A phenylalanine on a helix, beside a β-strand, marks this site on the BolA family transcriptional regulator from Moraxella. The binder was a 120-residue nanobody. Structures and outcomes were computed rather than measured, by comparing how a model rated each predicted interface.

Target: MNSDDLIALLRPHFVDAHIEAVNQGNKFELLIVDNAFEGKRLVARQQMIFALVNEHIQSGAMHALTIHALTPAEYDARKSN

Starting nanobody: QVQLQESGGGLVQPGGSLRLSCTASESLSSISSVGWYRQISGKERELVARINIGDGSTDYSDSVKGRFTITRDNTKNTVYLQMNSLKRGDTAVYYCNAILLTEYSRSYIWGQGTQVTVSS

Predicted starting complex, target first:
């Protein structure tokens, strides 16, 4: 599993999202920016994403995974700082 | 990034005991929970025990209840799994797992694993 595989797994479920993924070996960092997160607390956002990637976490294919889940407004505010 | 290091695995006879350690590279206060998982040869990793770092609450799989105890020592940045009354079916690679929460993110991190072999 590499970063392109991770994006491909997520894309069908986040059709219009901005998705970035990078990996160094089996350590992954994932950013999803999607309007679908509007009004949802972090736990709910993370559950949406976890359901899709859980198998790869539990198998150990991803030795480390950090998931960032933001709305476009939150992402824009983060970039401005 | 936080790193986890397991130790304490080895060879033990049925009925024996072992204590596993999982030491974090940073303070446990940055970690939401720590779990011990095991992988029996040819099977997927399964949860054995988990401890919430904030409130100390614990959860155990049915297969280990009453035999295994998960504890923490915040001063040593270490979580322990005390394994008593070991059975041949407990033979596995044991992995430490940490979940970290920040304002915008959740991280899942595994240790390298430590082998436990229960054999006569």
């Amino acid at each position: 599993m590499n970063s392109d595989d991770l994006i491909a797994l997520l894309r069908p479920h986040f059709v219009d999202a901005h998705i970035e993924a990078v990996n160094q070996g089996n350590k992954f960092e994932l950013l999803i920016v999607d309007n679908a997160f509007e009004g949802k607390r972090l736990v709910a956002r993370q559950q949406m994403i976890f359901a899709l990637v859980n198998e790869h976490i539990q198998s150990g294919a991803m030795h480390a995974l950090t998931i960032h889940a933001l709305t476009p407004a939150e992402y824009d505010a983060r970039k401005s700082n | 990034q936080v790193q986890l290091q397991e130790s304490g695995g080895g060879l033990v006879q049925p009925g024996g005991s072992l204590r596993l350690s999982c030491t974090a590279s940073e303070s446990l206060s940055s970690i939401s929970s720590v779990g011990w998982y095991r992988q029996i040869s040819g099977k997927e990793r399964e949860l054995v025990a988990r401890i919430n770092i904030g409130d100390g609450s614990t959860d155990y799989s049915d297969s280990v209840k009453g035999r295994f105890t998960i504890t923490r020592d915040n001063t040593k940045n270490t979580v322990y799994l005390q394994m008593n009354s070991l059975k041949r079916g407990d033979t596995a690679v044991y992995y430490c797992n940490a979940i970290l929460l920040t304002e915008y993110s959740r991280s899942y991190i595994w240790g390298q694993g430590t082998q436990v072999t229960v054999s006569s």

Numbering ran sequentially along each chain, without an antibody scheme. The nanobody's CDR3 lay along the target strand, with Tyr104, Arg106 and Tyr108 forming backbone hydrogen bonds to target Ala69, Ile67 and Leu65, respectively. Framework Trp110 met target Ile57 and His63. Each trial mutated the template, the best design up to that point.

The first trial, p.Arg106Thr, ranked about the same as the template. Like arginine, threonine lay against target Gln46 and bonded through its backbone to Ile67, while binder Leu101 gained contact with target Leu42. The long, charged side chain seemed dispensable in this background, but the template was unchanged.

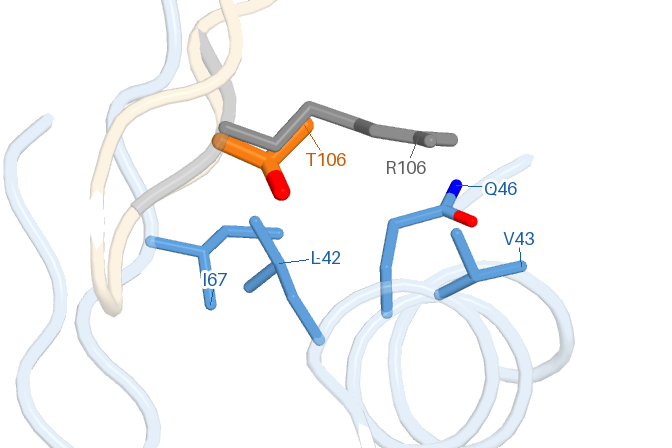
The p.Arg106Thr site near target Gln46 and Ile67, with the old side chain gray, the new one orange and target residues blue. Each close-up shows one of several predicted models, with close polar atoms joined by dashes; only those that persist from model to model count as bonds in the text.

With p.Tyr108Met, the design underperformed badly in silico. Tyrosine had rested on target Phe50 and Ile57, whereas the methionine variant could not be placed reliably. A flexible hydrophobic chain was apparently a poor substitute for a broad ring on this patch.

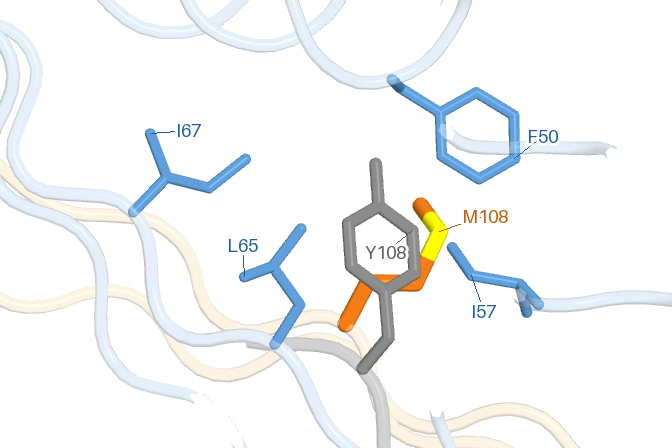
The p.Tyr108Met mutation beside target Phe50, Ile57, Leu65 and Ile67.

The mutation p.Ser105Thr was predicted to be very harmful. Threonine still touched target His68, and binder Tyr108 even gained contact with target Ile67, so the contacts did not explain the drop. The added methyl group may have been awkward so close to the paired strands.

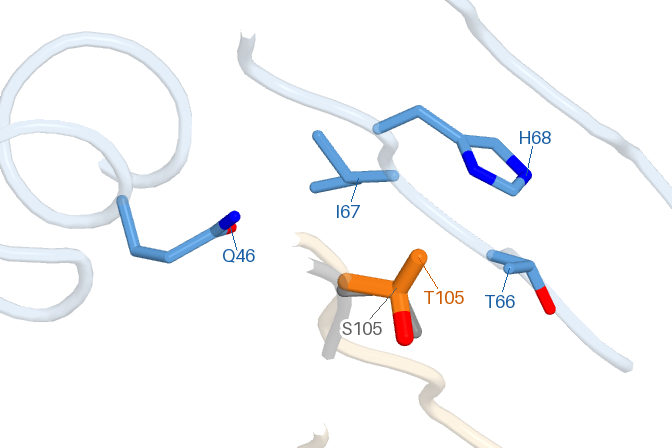
The p.Ser105Thr mutation with target Gln46, Thr66, Ile67 and His68.

By the model, p.Tyr108Phe was far less likely to bind. Phenylalanine retained the ring that had covered target Phe50 and Ile57, yet no dependable complex emerged. This suggested that the hydroxyl mattered too, although it had no identified hydrogen-bond partner on the target.

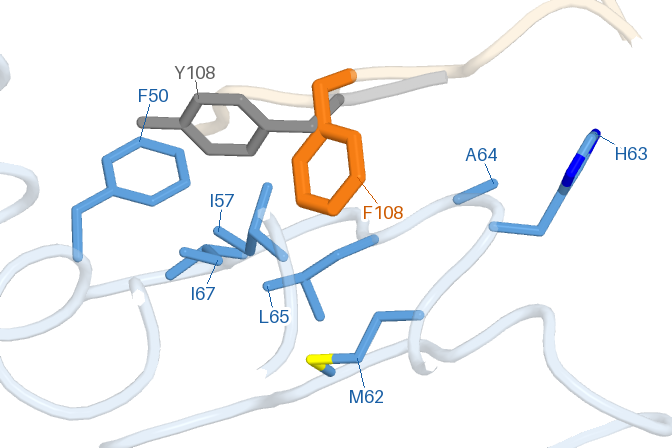
The p.Tyr108Phe mutation among target residues including Phe50, Ile57 and His63.

Next, p.Glu103Trp ranked far worse. Glutamate had only grazed target Leu42, and tryptophan left the binding mode uncertain. The bulky indole, or the loss of charge, may have disturbed the loop leading into the strand pair.

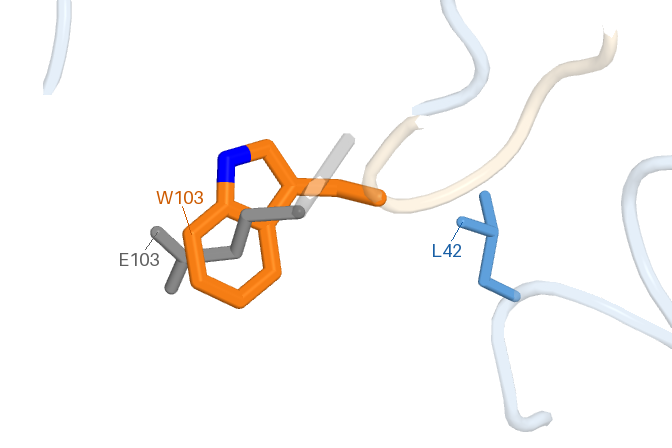
The p.Glu103Trp variant overlaid on the template's pose, near target Leu42.

The p.Thr102Ser variant outperformed the template in silico and replaced it. Both side chains merely brushed target Leu42, but binder Ser105 gained a hydrogen bond to target His68. Removing the β-branch perhaps let the loop settle more comfortably.

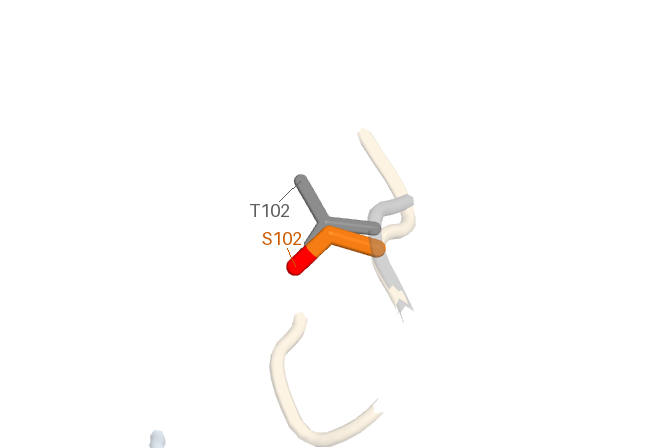
The p.Thr102Ser mutation, with no target residue close enough to draw.

The p.Tyr108Asp design was expected to be a much weaker binder. The nanobody adopted a different pose in which aspartate had no consistent target contact, losing tyrosine's packing on Phe50 and Ile57 and its backbone bond to Leu65. A short, charged group was presumably ill suited to that nonpolar surface.

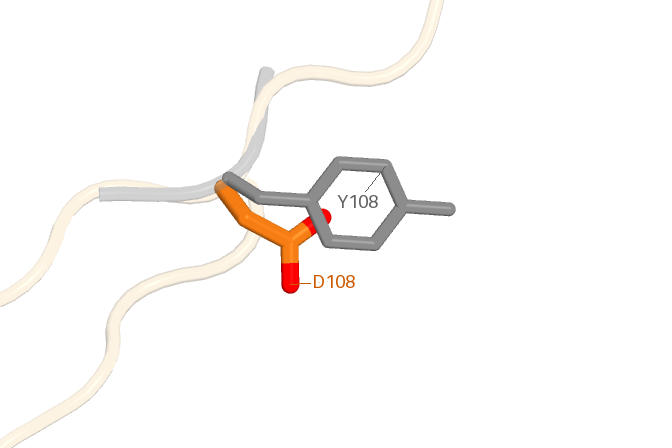
The p.Tyr108Asp site with the template overlaid on the variant's pose and no target residue within drawing range.

The model judged p.Ser102Asp harmless, though no improvement, and serine stayed. Aspartate likewise hardly reached target Leu42. The hydrogen bond from binder Ser105 to target His68 disappeared without evident cost, casting doubt on its role in the earlier gain.

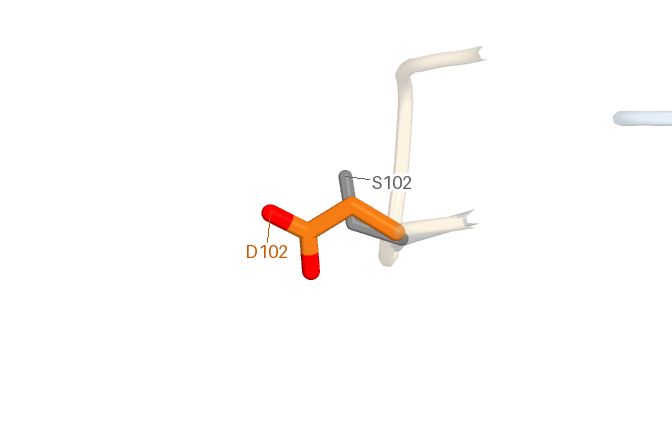
The p.Ser102Asp mutation, shown without nearby target residues.

Introducing p.Ser105Arg made binding far less likely, by the model. Serine had fitted against target His68 and hydrogen-bonded to it, while arginine yielded no trustworthy pose. Together with the threonine result, this pointed to limited room.

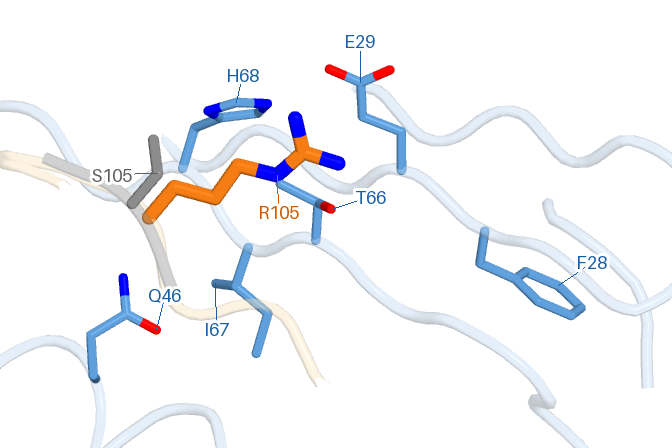
The p.Ser105Arg variant overlaid on the template's pose, near target Phe28, Glu29, Thr66 and His68.

The mutation p.Ser102Gly was predicted to be helpful and was carried forward. Glycine gave up serine's faint contact with target Leu42, and the bond between binder Ser105 and target His68 was again lost. Since threonine had fared worst here, serine and aspartate alike, and glycine best, the benefit plausibly came from backbone freedom.

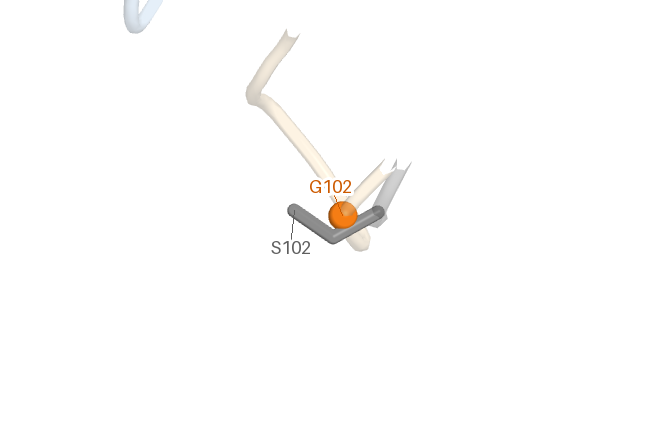
The p.Ser102Gly mutation, with no target residue in drawing range.

In the following trial, p.Leu101Glu ranked better and became the template. Neither leucine nor glutamate held a steady contact with the target, so direct interactions offered no explanation. A polar residue may simply have suited this part of the loop better.

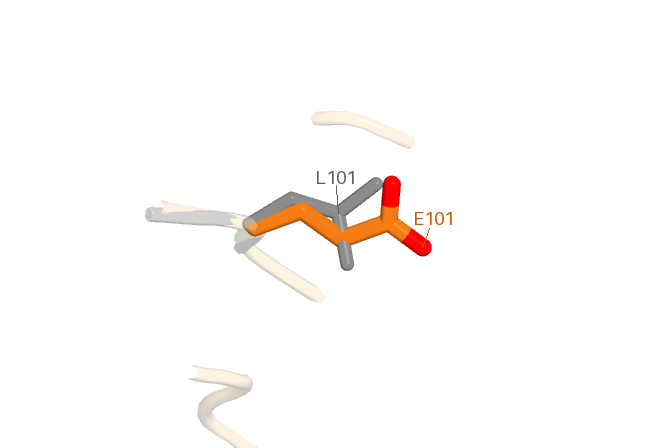
The p.Leu101Glu mutation, without any target residue near enough to show.

The p.Tyr104Arg variant was expected to be a weaker binder. Tyrosine by now lay against target Leu70 and Glu74, and arginine preserved this packing and the backbone bond to Ala69. It added a salt bridge to Glu74 but also brought positive charge close to target Arg45. That repulsion, or the missing ring, probably outweighed the new attraction.

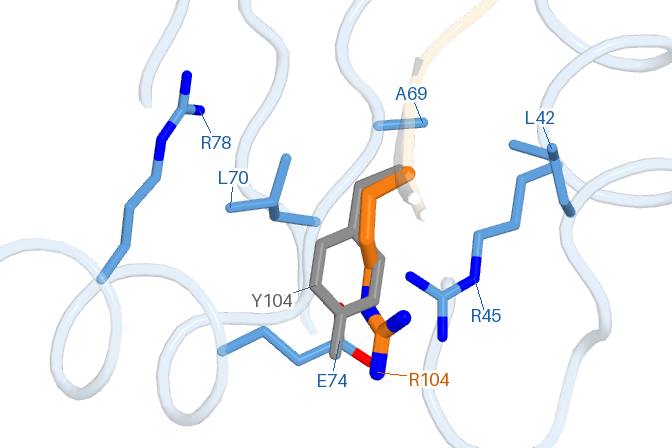
The p.Tyr104Arg mutation with target residues including Arg45, Ala69, Leu70 and Glu74.

With p.Ser105Ile, the nanobody underperformed in silico. Isoleucine touched target His68 just as serine had, and gained no further partner. The penalty was milder than for threonine or arginine, which had been tried on earlier templates, but again suggested a preference for a small side chain.

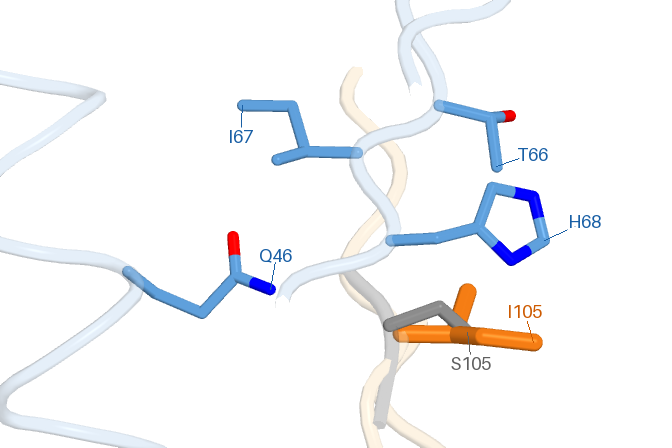
The p.Ser105Ile mutation beside target Gln46, Thr66, Ile67 and His68.

The model predicted p.Ser107Tyr to be severely harmful. Serine had nestled against target Thr66 and hydrogen-bonded to it, whereas the tyrosine variant could not be positioned with confidence. The large ring probably could not reproduce that short-range polar contact.

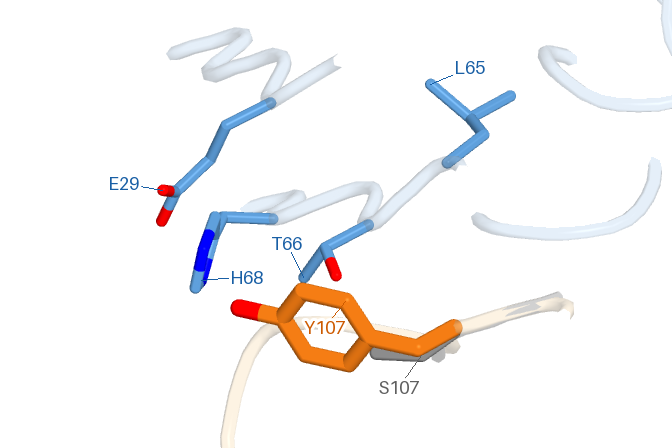
The p.Ser107Tyr variant overlaid on the template's pose, near target Glu29, Leu65, Thr66 and His68.

Tried again on the current template, p.Arg106Thr ranked far worse. Arginine still contacted target Gln46 and Ile67, but this time threonine gave no reliable complex. The backgrounds differed only at binder positions 101 and 102. Leu101, which had reached target Leu42 in the first trial, may have compensated then, although no variant isolated this.

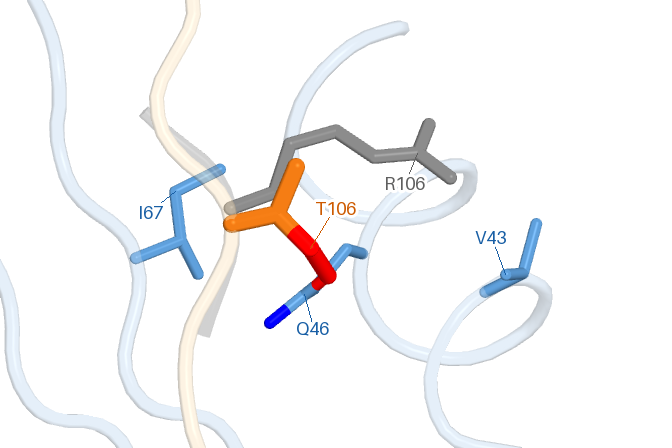
The p.Arg106Thr mutation with target Val43, Gln46 and Ile67.

The p.Tyr108Leu design was much less likely to bind, by the model. Tyrosine's contacts with target Phe50, Ile57 and Leu65 gave way to an unresolved pose. As with methionine and phenylalanine, hydrophobicity alone appeared insufficient.

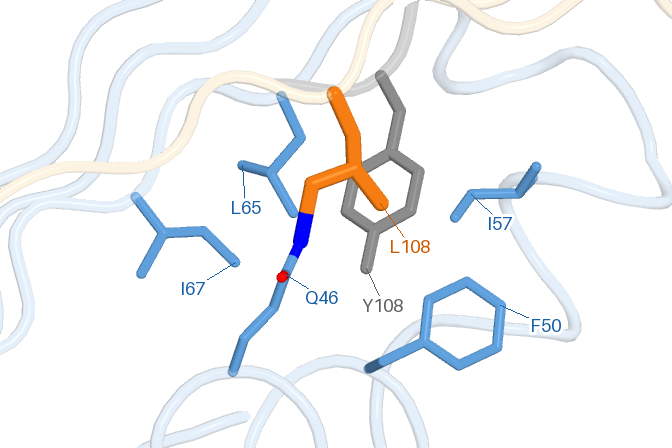
The p.Tyr108Leu mutation among target Gln46, Phe50, Ile57, Leu65 and Ile67.

The p.Ser107Thr variant performed on a par with the template in silico and was not adopted. Threonine kept both the hydrogen bond and the packing against target Thr66. Unlike position 105, this position apparently had room for an extra methyl group.

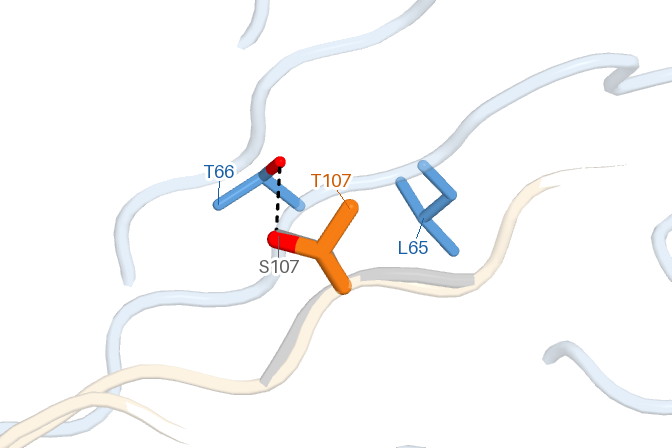
The p.Ser107Thr mutation beside target Leu65 and Thr66.

The best design overall was p.Leu101Glu + p.Thr102Gly, which ranked far better than the starting nanobody and had a confidently predicted interface.

Final nanobody: QVQLQESGGGLVQPGGSLRLSCTASESLSSISSVGWYRQISGKERELVARINIGDGSTDYSDSVKGRFTITRDNTKNTVYLQMNSLKRGDTAVYYCNAILEGEYSRSYIWGQGTQVTVSS

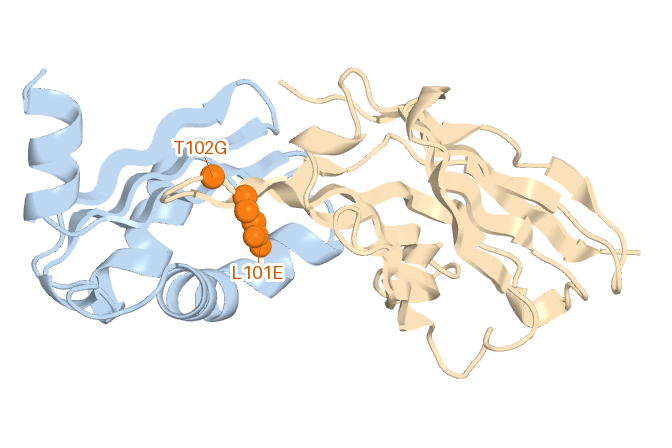
The final complex, with the target pale blue, the binder pale orange and side chains differing from the start as orange spheres.

The predictions favored a CDR3 that paired its backbone with target Leu65, Ile67 and Ala69. The framework supported it, with Trp110 against target Ile57, Gln58 and His63 and the binder's own Arg45 against target Gln58, though neither was mutated. The gains came from outside this contact surface, with a flexible glycine at binder position 102 and glutamate at 101.

Along the strand, the model preferred tyrosine at 108 over target Phe50 and Ile57, a small serine at 105 against His68, and serine or threonine at 107 to hydrogen-bond with Thr66. Arginine was the safer choice at 106 beside target Gln46, and tyrosine suited 104 against Leu70 and Glu74. The predictions argued against replacing Tyr108, even with phenylalanine, enlarging Ser105, placing large aromatics at 103 or 107, and bringing positive charge near target Arg45.